# A nanobody against ClpS, swap by swap

The starting design was a 123-residue nanobody that rested its binding loops on a patch of helices and an adjoining loop of ClpS, the ATP-dependent Clp protease adapter protein, from an unclassified Planctomycetota bacterium. Every structure and binding change here was predicted by computer, and none was observed experimentally.

Target: MPGTIVLDEPETVDEERLAPLWKVICHDDPITTMEFVVDMLTKIFRQPMPRAMELMLRVHMQGSAVIGLWPESVARKKVNRAHAMARAQLFPLTLSLEKDE

Starting binder: QVQLQESGGGLVQAGGSLRLSCTASGRTFSSYIMGWFRQAPGKDREFVAAIISLGGITDNAGSVKGRFTISRDNAKNTVYLQMNSLKPEDTAVYYCAAGRSMGFRGPEYIDYWGQGTQVTVSS

The binder's CDR1 and CDR2 covered the helical side, around target M34, M53 and L57. Its CDR3 ran along the target loop from D28 to T32 and reached across to target H60. This was our first baseline.

## 1. G103→T

Once G103→T was made in CDR3, the predicted interaction was undermined. The glycine had grazed target D29 and P30, whereas the threonine design could not be placed reliably. Perhaps this spot needed glycine's small size or flexibility.

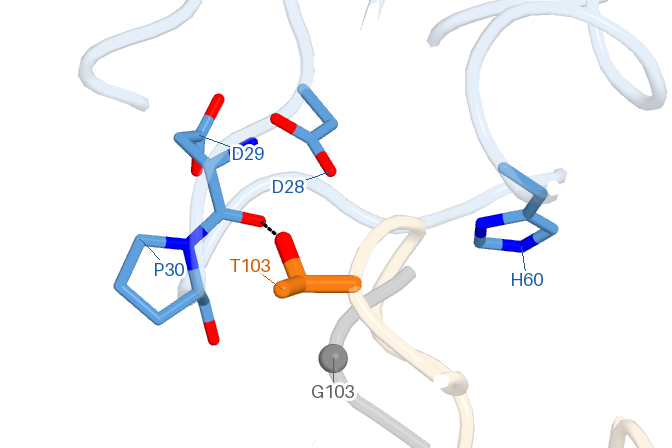
Binder G103→T, with the old residue gray, the new one orange, and target D28, D29, P30 and H60 blue. Dashes in these pictures mark polar contacts in a single prediction; the description keeps to bonds found in a majority of the models.

## 2. I52→K

With I52→K in CDR2, binding was expected to be poorer. Isoleucine had lain against target M34 and L57, and lysine left the pose uncertain. A charge was probably unwelcome between those greasy side chains, and the baseline stood.

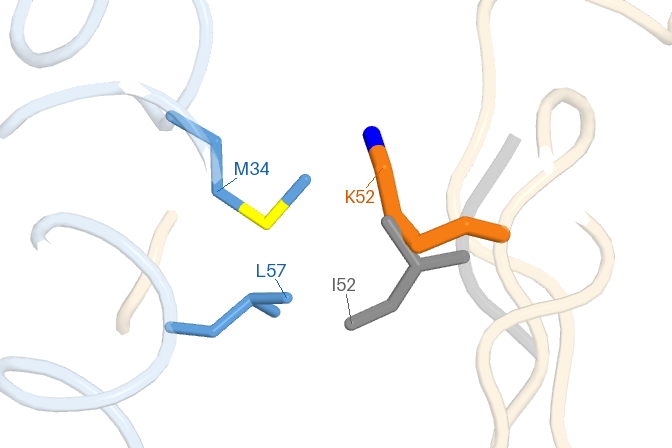
Binder I52→K, laid onto the earlier pose, beside target M34 and L57.

## 3. G55→A and I57→M

Carrying G55→A and I57→M in CDR2, the binder was predicted to bind more readily. Alanine pressed against target M53, which glycine had only skimmed, while methionine kept the contact with target L57. Binder L54 also gained target E35, and binder F104 met target M34 and H60.

Fuller nonpolar packing plausibly helped, though neither swap could take the credit alone. Both entered the baseline.

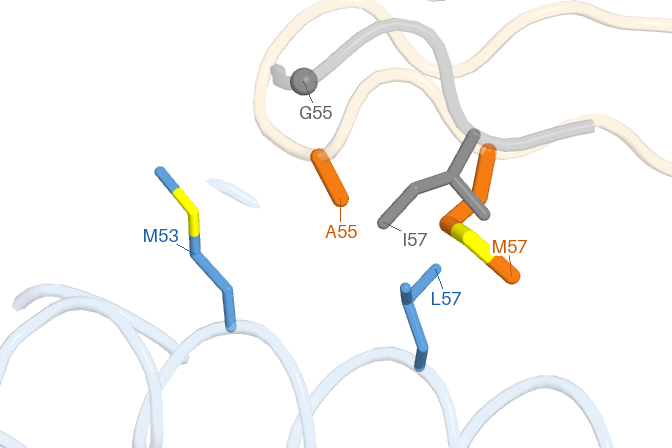
Binder G55→A and I57→M with target M53 and L57.

## 4. M102→I

Once M102→I was made in CDR3, the modelled interaction was severely weakened. Methionine had nestled among target D28, D29, T32, M34 and V37, its backbone hydrogen-bonding to target T32 and H60. Isoleucine gave no dependable pose in this background, so the contacts could not explain the loss.

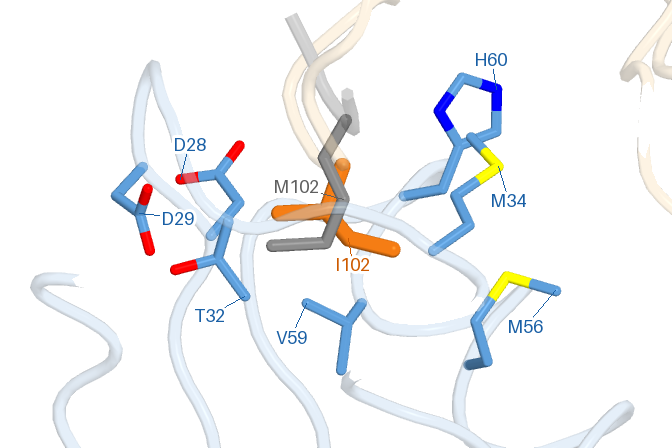
Binder M102→I amid target D28, T32, M34, M56 and H60.

## 5. M57→R and Y109→T

With M57→R in CDR2 and Y109→T in CDR3, binding was expected to be far poorer. Methionine had covered target L57, and tyrosine target P30 and I31. No convincing pose remained, possibly because both nonpolar patches now faced more polar partners, but the blame could not be divided.

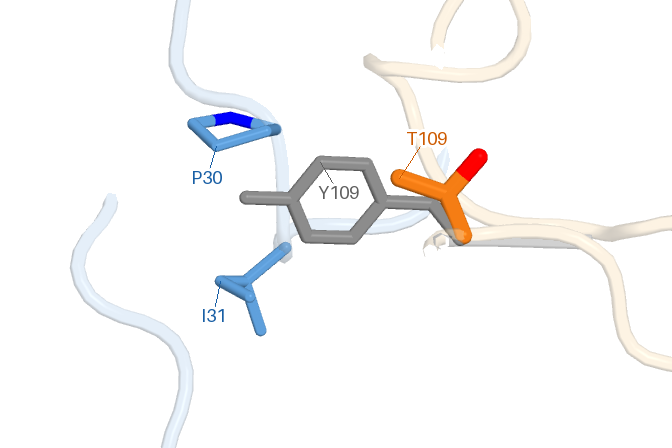
Binder Y109→T, overlaid on the earlier pose, near target P30 and I31.

## 6. M102→G

Bearing M102→G, the binder was predicted to bind much less readily. Glycine removed the side chain that had reached target M34 and V37, and the complex became uncertain. That hollow apparently needed filling.

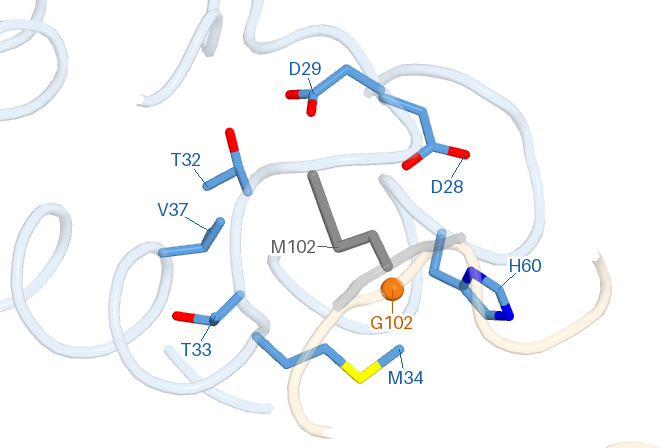
Binder M102→G, superimposed on the earlier pose, with target T32, M34, V37 and H60.

## 7. D59→G

Once D59→G was made in CDR2, the computed interaction was badly undermined. Aspartate had hydrogen-bonded to target H60 and leaned on target M61. Glycine had no side chain for either job and yielded no trustworthy pose, suggesting that this polar contact helped anchor the binder.

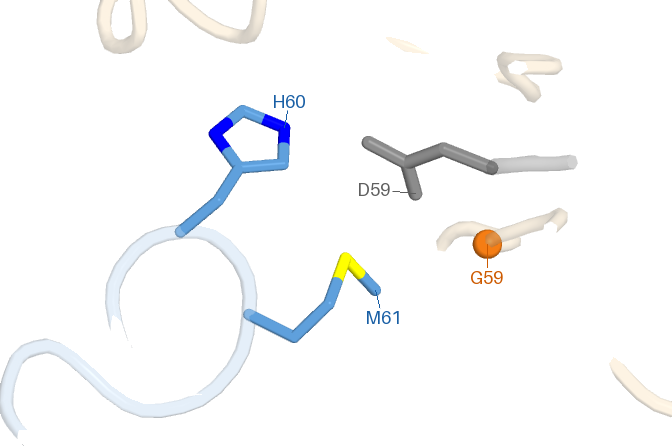
Binder D59→G beside target H60 and M61.

## 8. Y109→M

With Y109→M alone, binding was expected to be much poorer. The tyrosine had rested on target P30 and I31, and with methionine the binder's placement was unresolved. Aromatic rings stack well on proline, so a flexible, greasy chain may have been an inadequate substitute.

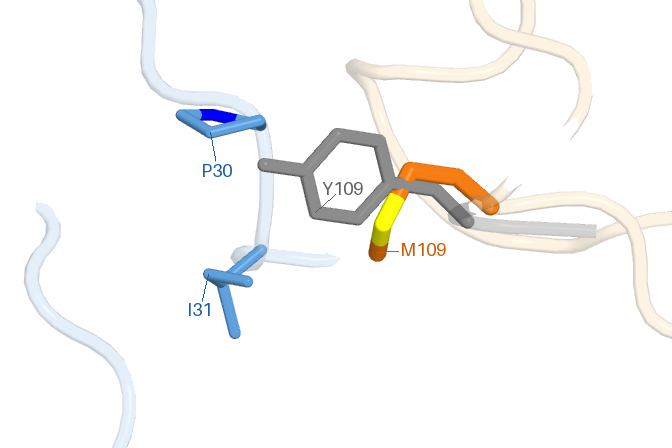
Binder Y109→M next to target P30 and I31.

## 9. G103→D and Y109→W

Given G103→D and Y109→W, the binder was predicted to engage far less readily. Both old residues had faced the target loop around P30, and no reliable arrangement emerged without them. Aspartate may have been repelled by target D28 and D29, or tryptophan may have been too bulky.

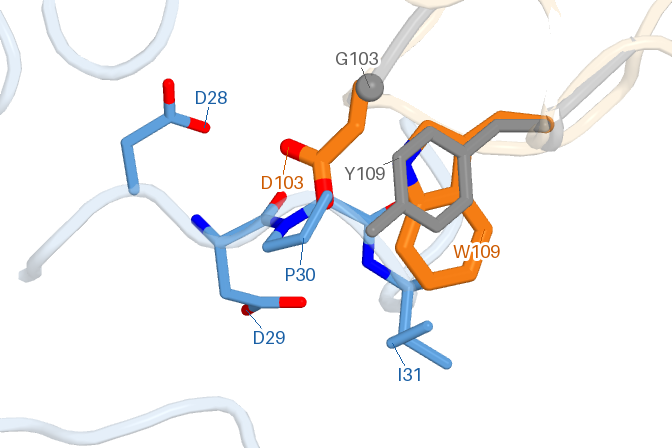
Binder G103→D and Y109→W, laid onto the earlier pose, along target D28, D29, P30 and I31.

## 10. M102→W

Once M102→W was made, the predicted interaction weakened. Tryptophan reached further, to target M56, V59 and L93, and kept the backbone bond with target T32. However, the hydrogen bond to target H60 disappeared, and binder L54 left target E35. The large ring may have nudged the binder out of register.

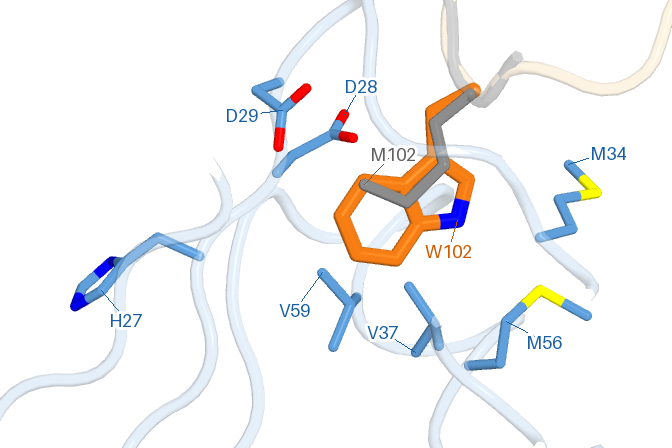
Binder M102→W among target D28, M34, V37, M56 and V59.

## 11. M102→Y

With M102→Y, binding was expected to be comparable. Tyrosine contacted target T33, M34, V37, V59 and H60, trading the hydrogen bond to H60 for one to the backbone of target M56. Meanwhile binder D59 lost target M61, and binder Y109 lost target I31. Gains and losses seemingly cancelled, and the baseline kept methionine.

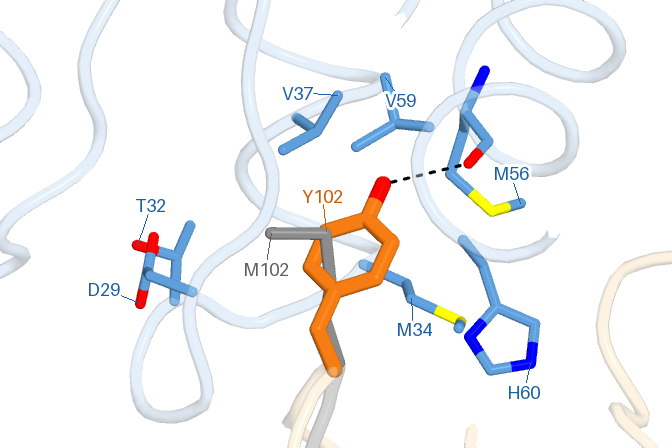
Binder M102→Y surrounded by target M34, V37, M56, V59 and H60.

## 12. L54→N and Y109→Q

Carrying L54→N in CDR2 and Y109→Q, the binder was predicted to bind far less readily. Leucine had touched target E35, and tyrosine target P30 and I31, but this design found no clear seat. Losing tyrosine was a plausible cause, given design 8, although asparagine may have contributed.

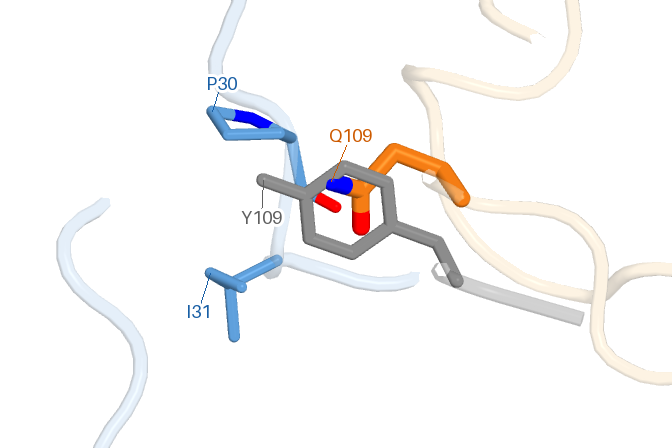
Binder Y109→Q with target P30 and I31.

## 13. G106→R

Once G106→R was made in CDR3, the modelled interaction was strengthened. Glycine had made no lasting contact, arginine merely brushed target P30, and binder Y109 slipped off target I31. Those contacts hardly explained the gain, though attraction to the acidic target D28 and D29 might have played a part. The swap joined the baseline.

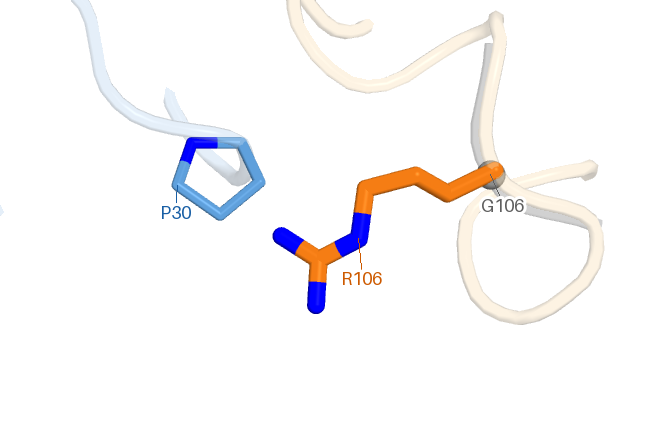
Binder G106→R near target P30.

## 14. M102→I

With M102→I made on this new baseline, binding was expected to be far better. Isoleucine kept both backbone hydrogen bonds and its hold on target D28, M34 and V37, while exchanging packing against target D29 and T32 for M56, V59 and H60.

Its neighbours shifted too. Binder S101 moved its hydrogen bond from target P30 to D29, and binder R100 and G103 lost backbone bonds to the target. Binder L54 and D59 gained packing against target M53 and H60, respectively.

Only binder R106 distinguished this from design 4, so arginine may have settled CDR3 where a branched side chain could fit. Isoleucine was carried forward.

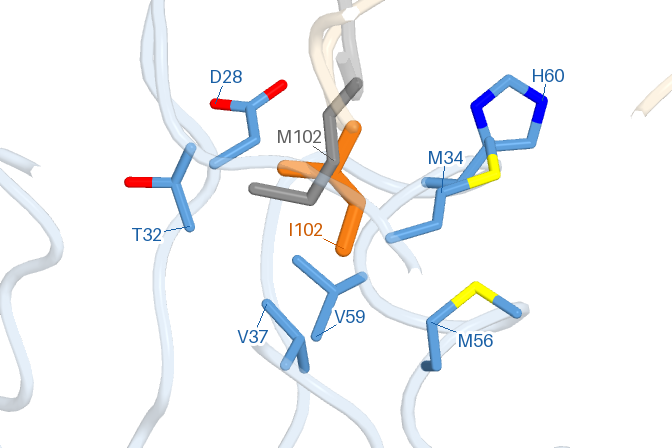
Binder M102→I amid target M34, V37, M56, V59 and H60.

## 15. R100→S and I102→F

Bearing R100→S and I102→F in CDR3, the binder was predicted to bind much less readily. Serine met target T33 and formed a backbone bond with target M34, both of which arginine had only grazed. Phenylalanine kept isoleucine's packing partners but lost the hydrogen bond to target H60.

Binder M57 and D59 also lost packing against target M53 and H60, respectively. The ring may have displaced the binder, but neither swap was tested alone, and both were dropped.

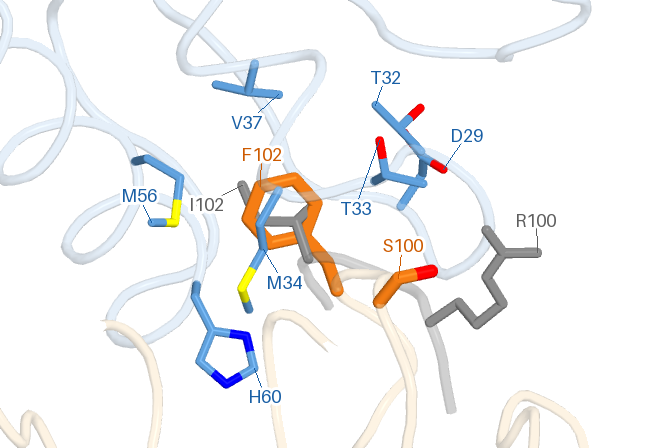
Binder R100→S and I102→F with target T33, M34, V37, M56 and H60.

## 16. S53→G

Once S53→G was made in CDR2, the computed interaction was roughly preserved. Serine's hydrogen bond to target E35 vanished and binder L54 left target M53, while binder I52 gained target H60. The bond was apparently dispensable or compensated for, and the baseline retained serine.

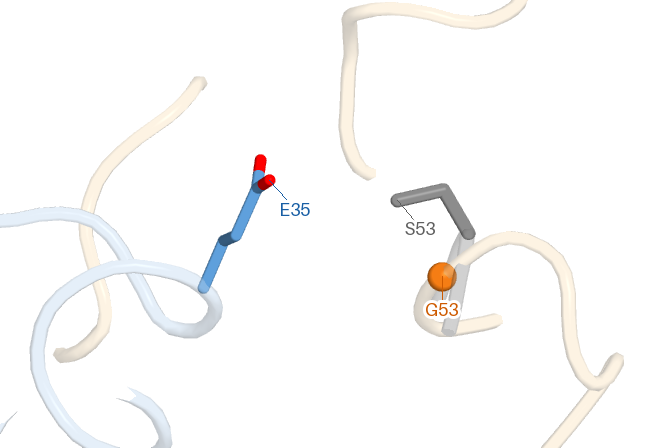
Binder S53→G beside target E35.

## 17. I52→F and Y109→Q

With I52→F and Y109→Q, binding was expected to be far poorer. Isoleucine had sat against target M34, and tyrosine against target D29 and P30. No credible pose followed, so crowding by phenylalanine and loss of the tyrosine ring both remained possible causes.

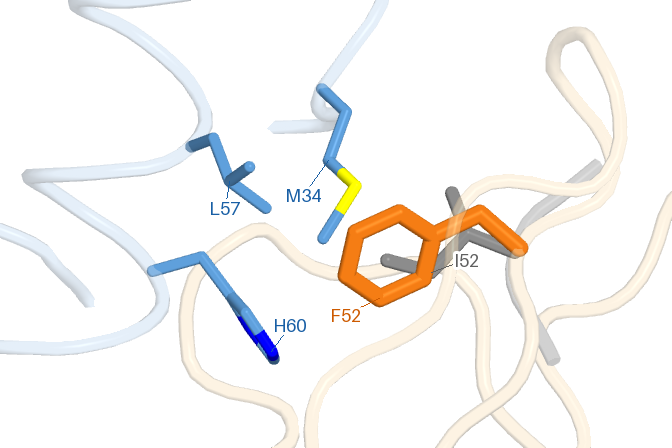
Binder I52→F near target M34, L57 and H60.

## What this target wanted

Design 14 was the best overall, carrying G55→A, I57→M, G106→R and M102→I, and its predicted binding was far better than at the start.

Final binder: QVQLQESGGGLVQAGGSLRLSCTASGRTFSSYIMGWFRQAPGKDREFVAAIISLAGMTDNAGSVKGRFTISRDNAKNTVYLQMNSLKPEDTAVYYCAAGRSIGFRRPEYIDYWGQGTQVTVSS

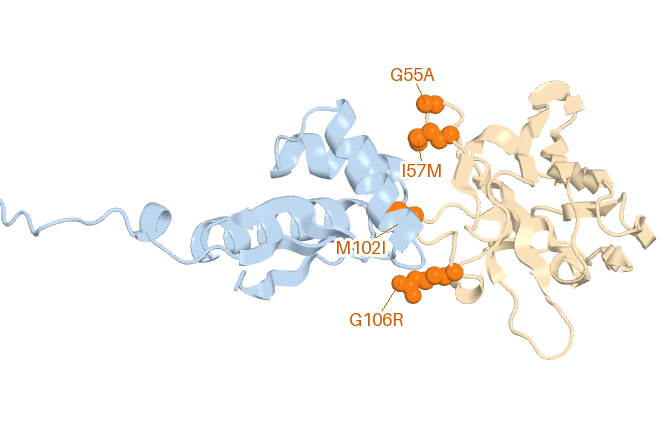
The final complex, with the target pale blue, the binder pale orange and the changed side chains as orange spheres.

The predictions favored a hydrophobic side chain at binder position 102, filling the hollow lined by target M34, V37, M56 and V59, with backbone bonds to target T32 and H60. Isoleucine did best, but only alongside binder R106, which in the final design formed a salt bridge with target D28. Before that arginine arrived, tyrosine matched methionine, while tryptophan and especially glycine fell short.

On the helical side, they favored nonpolar residues at binder positions 52, 54, 55 and 57, facing target M34, M53 and L57, and aspartate at binder position 59 to bond with target H60. Beside target P30, they favored binder G103 and Y109, and every design lacking that tyrosine fared far worse.

The things to avoid were lysine against the greasy patch, stripping an anchor down to glycine, and assuming that a swap would behave alike in every background.